# Designing a minibinder for a DUF7673 family protein

The target is a DUF7673 family protein from an unclassified Psychrobacter.

Target sequence: MRNDIEHTVERKNGKTVLKVGEYNVSWSTADDADLEQEYIDEYLDMQRRELFYNSQSFIDEFNKHLETAILATRGGNSAAGTIADALLSLYNGNHYKANLSGWYNLDSTNRAALLFVLEHQTANNRKDIDLYLPQYQADFDRMKKERSSDD

Starting binder sequence: SKRNERLRIVMGFQRRVQFLPLSQLEDAVDEFFAAFFADEDDDDELLREDAKNAIEAVISILEKAGRFEKAEELRKKARKYGLDV

Predicted complex (target, then binder):
Amino acid sequence: MRNDIEHTVERKNGKTVLKVGEYNVSWSTADDADLEQEYIDEYLDMQRRELFYNSQSFIDEFNKHLETAILATRGGNSAAGTIADALLSLYNGNHYKANLSGWYNLDSTNRAALLFVLEHQTANNRKDIDLYLPQYQADFDRMKKERSSDD
Amino acid sequence: SKRNERLRIVMGFQRRVQFLPLSQLEDAVDEFFAAFFADEDDDDELLREDAKNAIEAVISILEKAGRFEKAEELRKKARKYGLDV
Repeated sequence: MRNDIEHTVERKNGKTVLKVGEYNVSWSTADDADLEQEYIDEYLDMQRRELFYNSQSFIDEFNKHLETAILATRGGNSAAGTIADALLSLYNGNHYKANLSGWYNLDSTNRAALLFVLEHQTANNRKDIDLYLPQYQADFDRMKKERSSDD
Repeated sequence: SKRNERLRIVMGFQRRVQFLPLSQLEDAVDEFFAAFFADEDDDDELLREDAKNAIEAVISILEKAGRFEKAEELRKKARKYGLDV
């Protein structure tokens, strides 16, 4: 089932066109055929990952772990702060910094949820971390106030 | 070669923007312009067309997301570099 995405490659008039389903991407034909094959292989691999990340089963699982992490930020303890900093760093790493040593204080459920979120948000997502579960926007607004850069 | 370096820049940009959150597209576009137009001594028309097409794809992403002010800002930036978008 991890077989190659069906595609075609055509070379005409100095252009290379990669067609994948209904989508086209094109570029000026490279002198180096290995360069083009490397790009084609990387592009197809990213398309396979996009199909996985757009699947309903993945979305449900990601949102479950993200919800677990968001709810854990409601606590008044250092673990809640550690999780909030990690989530906010995915939102804006210039203002918010994750504290990796604080992970010693996470229980296994929250640590697993946070690990899942970090792994997959950084791998292949086009949505900001606060947009997956808009019902929790108030939690992100609260976290932003509590974890501001003057802390 | 210089052509291969510029081609890698635009191909990498085309791939990268497909998977970035909307909030990070502006930085990626700025990095692309800085890298792709860093060298003034070669004006390859086919590579400039590749850059134009890549920027048009980002504009399409922004417009589909309803970010029309950001899309217009990107058009103005691209025109400053001579891309007719």

All structures and effects on binding described here are computed estimates that have not been tested by experiment.

## Arginine in place of Leu46

What does arginine do at this position in the binder's third helix?

Result: Predicted affinity is lower than for the parent, the best design so far, which is kept. Leu46 hydrogen-bonds through its backbone to the target's Ser28, whereas the variant has no reliable modeled pose. Arginine could make the same backbone bond, so that contact does not explain the loss.

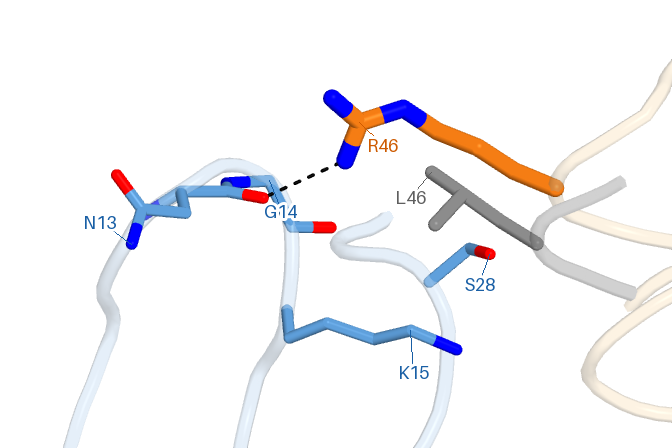
Arginine in place of Leu46 near the target's Lys15 and Ser28, with the old side chain gray, the new one orange and target residues blue. Here and below, any dashes link polar atoms that lie close in one sampled model; only those that persist from model to model count as bonds in the text.

## Tyrosine in place of Ile61

How does the binder's third helix fare with an aromatic ring here?

Result: Predicted affinity rises sharply, and this variant becomes the parent. Ile61 makes no lasting contact, but tyrosine lies against the target's Tyr23, Met46 and Glu50 and hydrogen-bonds to Glu50. The larger side chain probably covers surface that isoleucine cannot reach. The binder also shifts, gaining hydrogen bonds from its Ser1 and Asn4 to the target's Asp31.

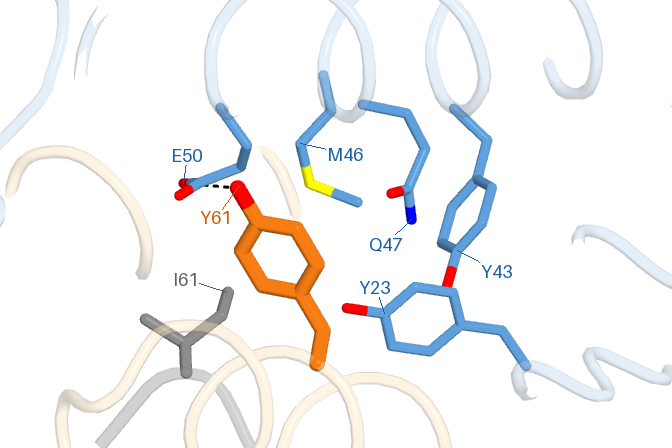
Tyrosine in place of Ile61 by the target's Tyr23, Met46 and Glu50, with the old binder laid onto the new pose.

## Glutamine in place of Arg3 and arginine in place of Leu46

What follows when the binder's first helix loses a positive charge and its third gains one?

Result: Predicted affinity is about the same, and the parent stays. Arg3 forms a salt bridge with the target's Asp31, while glutamine only grazes the target's Ser28, Thr29 and Ala30. In this pose neither residue at binder position 46 holds a contact, which may be why arginine is now tolerated.

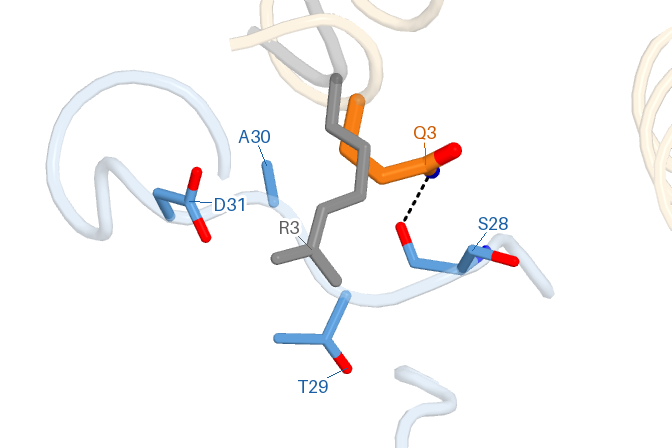
Glutamine in place of Arg3 beside the target's Ser28, Thr29, Ala30 and Asp31.

## Methionine in place of Phe19 and glutamate in place of Asp50

Can the binder take a flexible side chain in its first helix and a longer acid in its third?

Result: The pair is expected to reduce affinity greatly and is dropped. In the parent, Phe19 rests on the target's Ala123, and Asp50 bonds with the target's Lys15 and Ser28. The variant cannot be placed with confidence. Losing the ring or lengthening the acid could each spoil the fit, but their effects cannot be separated.

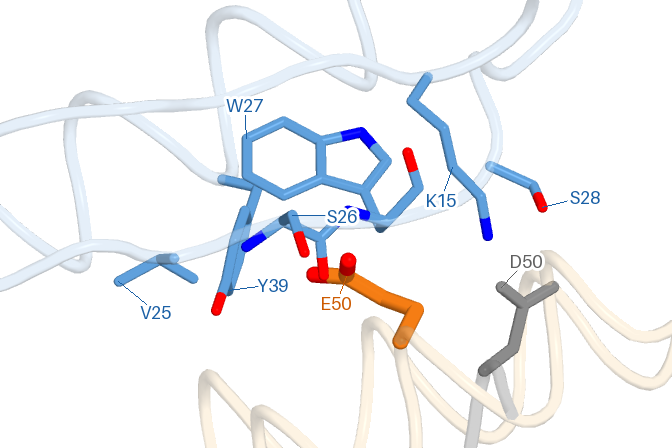
Glutamate in place of Asp50 near the target's Lys15 and Ser28, with the variant laid onto the parent's pose.

## Serine in place of Asn4

What does a shorter polar side chain do early in the binder's first helix?

Result: Predicted affinity barely moves, so Asn4 stays. Asparagine hydrogen-bonds to the backbone of the target's Asp31 and Asp32 and touches Leu35. Serine bonds only with Asp31, but the binder's Arg8 gains a salt bridge to Asp32, which may compensate.

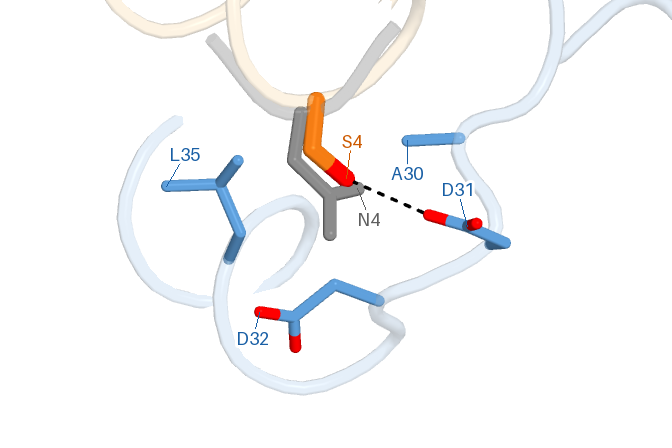
Serine in place of Asn4 beside the target's Asp31, Asp32 and Leu35.

## Alanine in place of Glu69

What happens when the binder's fourth helix gives up this acid?

Result: Predicted affinity falls steeply, and the mutation is discarded. Glu69 has no stable contact with the target, yet the variant yields no dependable pose. The contacts offer no explanation, though the glutamate might support the binder's own fold.

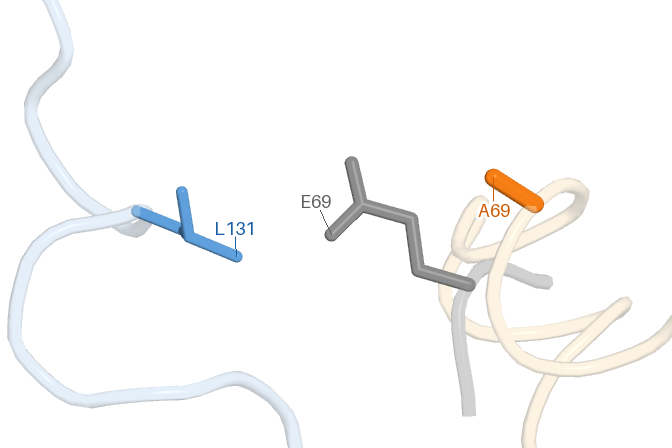
Alanine in place of Glu69 with the target's Leu131, the variant laid onto the parent's pose.

## Lysine in place of Arg8

Does the type of basic side chain matter here in the binder's first helix?

Result: Predicted affinity is essentially unchanged, and Arg8 remains. Both residues lean on the target's Leu35, suggesting that the hydrocarbon stretch they share matters more than the form of the charged tip.

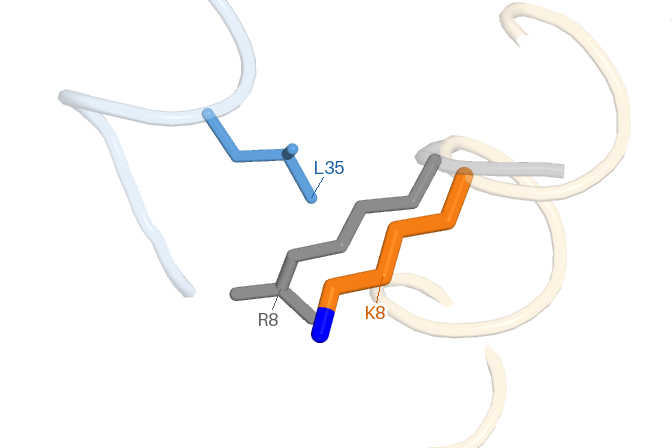
Lysine in place of Arg8 next to the target's Leu35.

## Glutamine in place of Arg3

What does this mutation in the binder's first helix do by itself?

Result: No real change in affinity is expected, and the parent is retained. Glutamine keeps the contact with the target's Ser28 but loses the salt bridge to Asp31. That charge pair appears dispensable, perhaps because water competes for it.

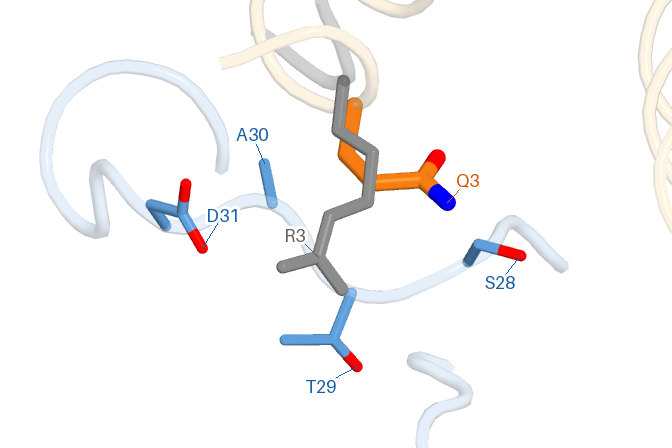
Glutamine in place of Arg3 near the target's Ser28 and Asp31.

## Aspartate in place of Asn53

How does another negative charge suit the binder's third helix?

Result: Predicted affinity holds level, so the mutation is not adopted. Asn53 only brushes the target's Ser26, whereas aspartate hydrogen-bonds to it and forms a salt bridge with the target's Lys15. The binder's Glu49 and Asp50 already sit by that lysine, so another acid may add little.

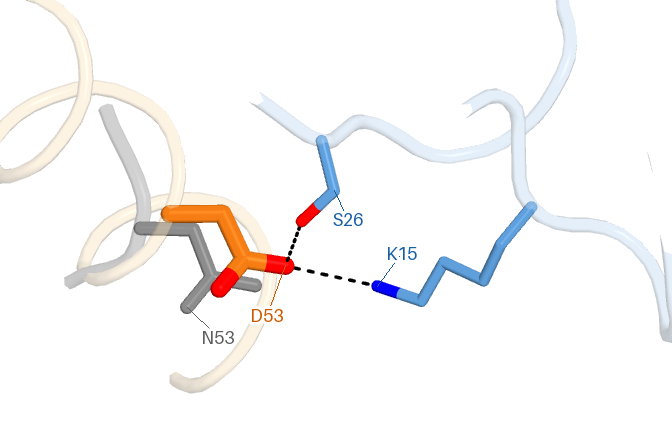
Aspartate in place of Asn53 by the target's Lys15 and Ser26.

## Lysine in place of Tyr61

Can a positive charge stand in for the ring in the binder's third helix?

Result: Predicted affinity is much lower, and Tyr61 stays. Tyrosine spans the target's Tyr23, Met46 and Glu50, while the lysine variant finds no convincing pose. Lysine could in principle pair with Glu50, but like the original isoleucine it lacks the broad, flat face this patch seems to favor.

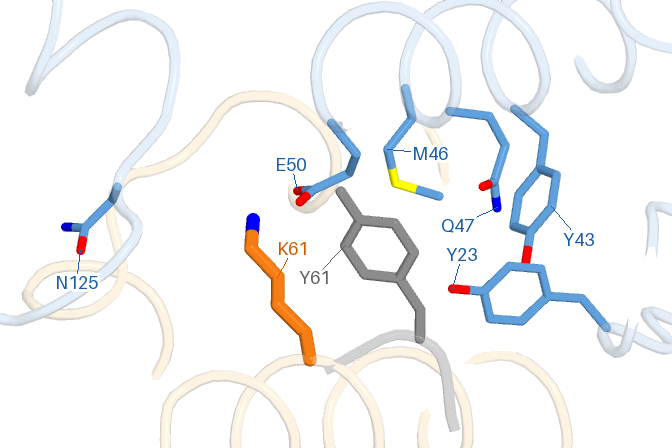
Lysine in place of Tyr61 near the target's Tyr23, Met46 and Glu50, with the variant laid onto the parent's pose.

## Glutamate in place of Arg67

What comes of reversing the charge in the loop after the binder's third helix?

Result: This mutation is expected to reduce affinity severely and is rejected. Arg67 forms a salt bridge with the target's Glu50, hydrogen-bonds to Asn124 and lies against Arg126. Glutamate keeps none of these, and the binder shifts. Repulsion from Glu50 is a plausible contributor.

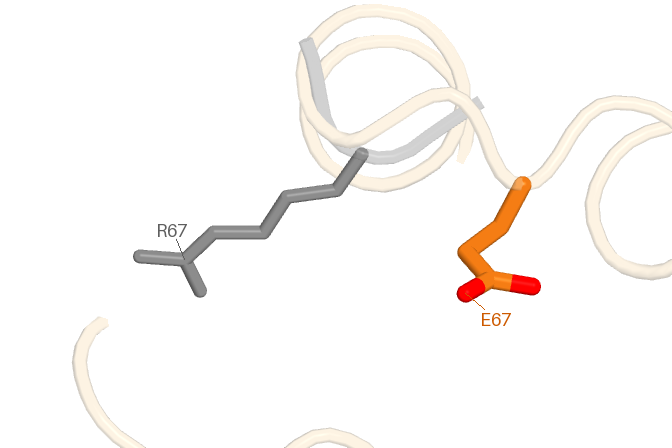
Glutamate in place of Arg67, with the old binder laid onto the new pose and no target residue close enough to draw.

## Proline in place of Gln14

How does the binder's first helix respond to proline?

Result: Predicted affinity falls, so the parent is kept. Gln14 hydrogen-bonds to the target's Tyr39 and touches Met46. Proline sits against Tyr43 and Met46 without that bond, and the binder's Tyr61 loses contact with Met46. Lacking a backbone amide hydrogen, proline probably disturbs the helix.

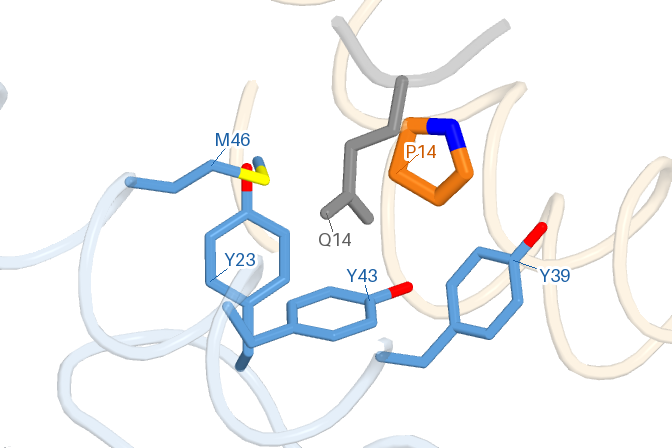
Proline in place of Gln14 among the target's Tyr39, Tyr43 and Met46.

## Lysine in place of Arg15 and alanine in place of Gln18

What is the effect of smaller side chains on neighboring turns of the binder's first helix?

Result: Predicted affinity is comparable to that of the parent, which stays. Lysine preserves arginine's salt bridge with the target's Glu42. Alanine gives up glutamine's hydrogen bonds to the target's Arg49 and Asn125 and scarcely reaches Met46. Those bonds seem expendable, at least in this combination.

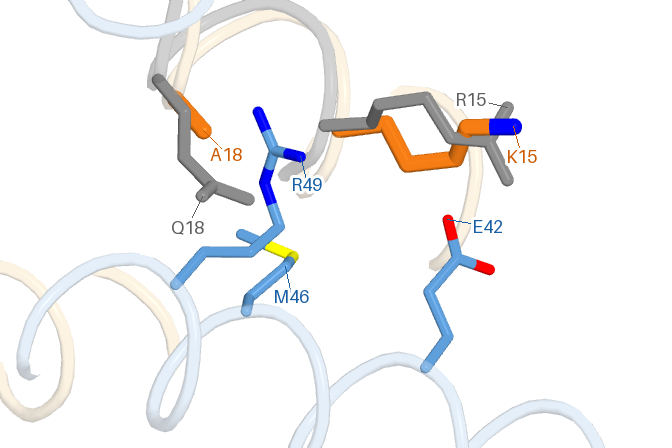
Lysine in place of Arg15 and alanine in place of Gln18, near the target's Glu42, Met46 and Arg49.

## Valine in place of Gln14

What does a small, branched side chain do here in the binder's first helix?

Result: Valine is expected to enhance affinity and is carried forward. It loses glutamine's hydrogen bond to the target's Tyr39 and only lightly touches Tyr39, Glu42, Tyr43 and Met46. Meanwhile, the binder's Arg15 and Gln18 gain contacts with Glu42. A compact nonpolar residue may let its neighbors settle on this largely hydrophobic surface while sparing the backbone, unlike proline.

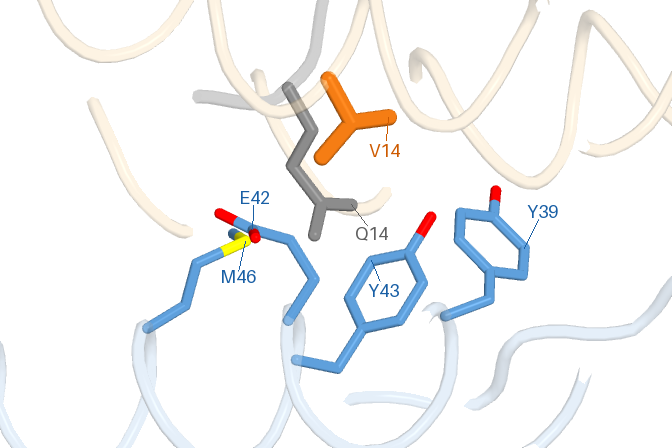
Valine in place of Gln14 facing the target's Tyr39, Glu42, Tyr43 and Met46.

## Asparagine in place of Arg15

How does the binder's first helix fare with a short, neutral residue here?

Result: Predicted affinity stays roughly where it was, and the parent is unchanged. Arginine's salt bridges to the target's Glu38 and Glu42 give way to asparagine's packing against Glu42 and Tyr43. The binder shifts, bringing its Met11 onto the target's Trp27 and its Val14 onto Val25. The new packing may offset the lost charge pairs.

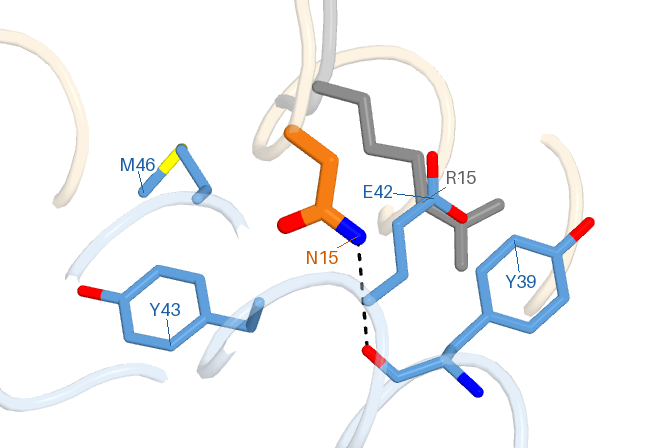
Asparagine in place of Arg15 near the target's Glu42 and Tyr43, with the old binder laid onto the new pose.

## Methionine in place of Phe19 and glutamate in place of Ala65

What happens when the binder's first helix loses a ring and its third gains an acid?

Result: Predicted affinity drops markedly, and neither mutation is kept. Phe19 rests on the target's Arg49, while methionine merely skims Thr122, Ala123 and Asn125 in a shifted pose. Glutamate loses alanine's faint contact with the target's Asn124 and Arg126. Both variants with Met19 fare badly, which casts suspicion on it, but it is never tested alone.

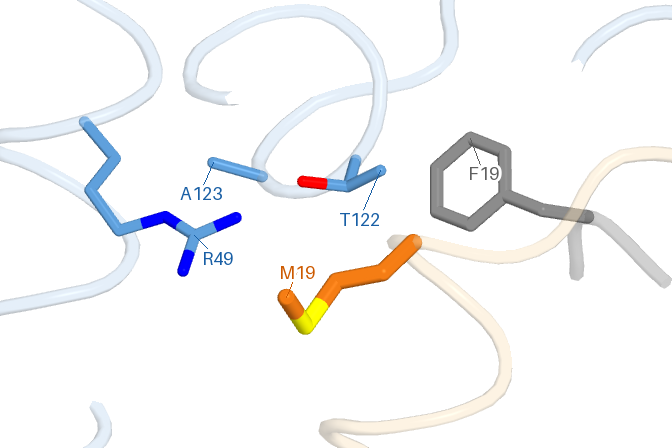
Methionine in place of Phe19 near the target's Arg49, Thr122 and Ala123, with the old binder laid onto the new pose.

## Asparagine in place of Arg15 and phenylalanine in place of Tyr61

How do these mutations in the binder's first and third helices behave together?

Result: Predicted affinity is higher, and both enter the new parent. Asn15 again trades salt bridges for packing on the target's Glu42 and Tyr43 as the binder shifts. Tyr61 touches the target's Met46 and Glu50 in the outgoing parent, and phenylalanine also reaches Tyr23. Since Asn15 alone makes little difference, the gain probably comes from Phe61, either independently or with Asn15. The ring evidently needs no hydroxyl.

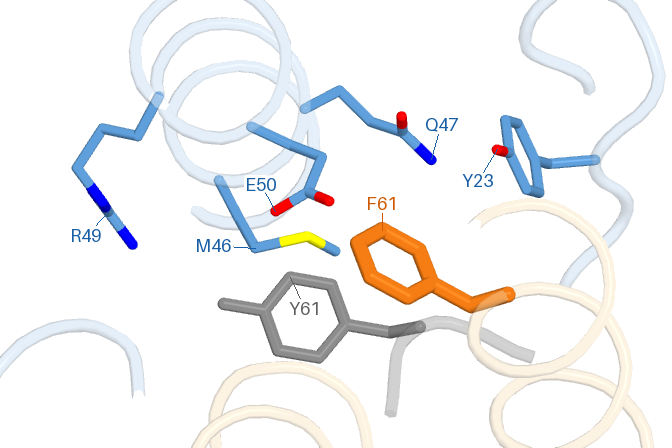
Phenylalanine in place of Tyr61 by the target's Tyr23, Met46 and Glu50.

## Lysine in place of Pro21

What does a long, basic side chain do in the loop after the binder's first helix?

Result: The mutation is expected to reduce affinity, so Pro21 stays. Lysine keeps proline's contact with the target's Asn125 and adds hydrogen bonds to the backbone of Leu90 and Tyr91. However, the binder's Lys70 loses its bond to Asn125, and its Val14 leaves the target's Val25. Proline's rigidity may be worth more than the added bonds.

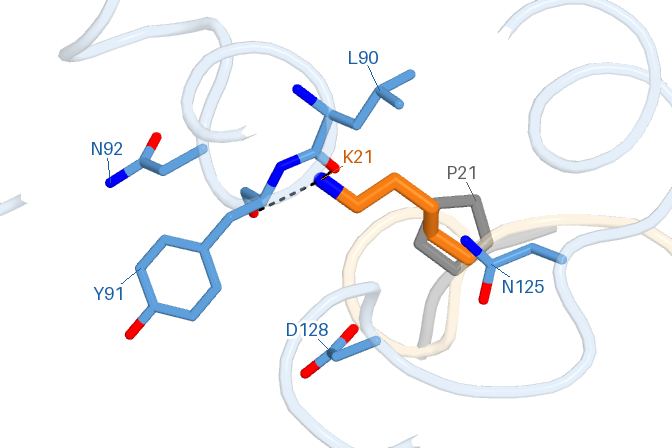
Lysine in place of Pro21 near the target's Leu90, Tyr91 and Asn125.

## Arginine in place of Asn15 and serine in place of Asn53

What follows when arginine returns to the binder's first helix and serine enters its third?

Result: Predicted affinity is lower, and the parent stands. Arginine restores the salt bridges to the target's Glu38 and Glu42, and serine, like Asn53, hydrogen-bonds to the target's Ser26, through the target's backbone. The pose shifts, pulling the binder's Arg8 off the target's Tyr39 and its Met11 off Val25. That lost packing may matter, but neither mutation can be blamed alone.

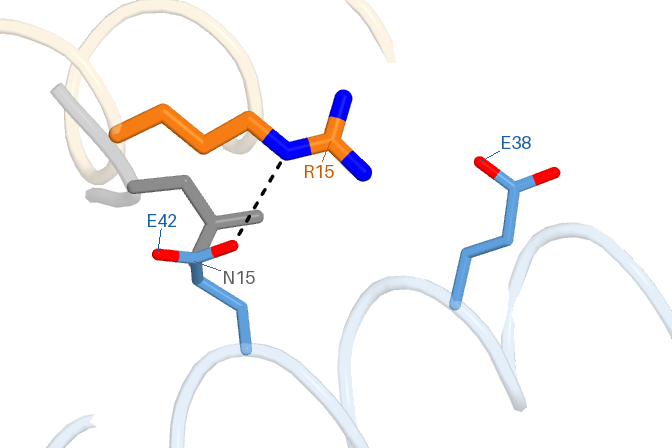
Arginine in place of Asn15 by the target's Glu38 and Glu42, with the old binder laid onto the new pose.

## What the target wants from a binder

The best design has valine in place of Gln14, asparagine in place of Arg15 and phenylalanine in place of Ile61. Its modeled interface is confident, and its predicted affinity is far higher than that of the starting binder.

Final binder sequence: SKRNERLRIVMGFVNRVQFLPLSQLEDAVDEFFAAFFADEDDDDELLREDAKNAIEAVISFLEKAGRFEKAEELRKKARKYGLDV

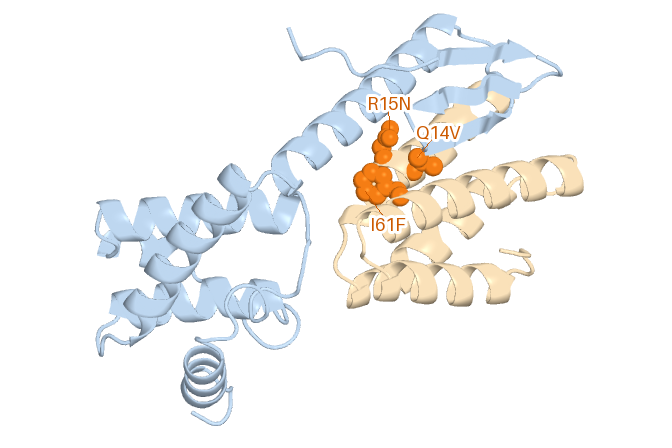
The final complex, with the target pale blue, the binder pale orange and the side chains that differ from the start shown as orange spheres.

The predictions favor an aromatic ring at binder position 61, covering the target's Tyr23, Met46 and Glu50, with Arg67 nearby to pair with Glu50. Along the binder's first helix they favor nonpolar packing: Leu7, Met11 and a compact Val14 together cover the target's Val25, Trp27, Tyr39 and Tyr43. A neutral Asn15 fits this arrangement, while positions 3, 4 and 8 tolerate similar polar replacements.

The binder's Glu49, Asp50 and Asn53 supply polar partners for the target's Lys15, Ser28 and Ser26. Phe19 and Asp50 are best retained, although the evidence comes only from paired mutations.

The predictions disfavor proline at binder position 14, lysine at 21 or 61, glutamate at 67 and alanine at 69. Extra salt bridges and hydrogen bonds do not reliably raise predicted affinity, and the clearest gains come from well-fitted aromatic and nonpolar side chains.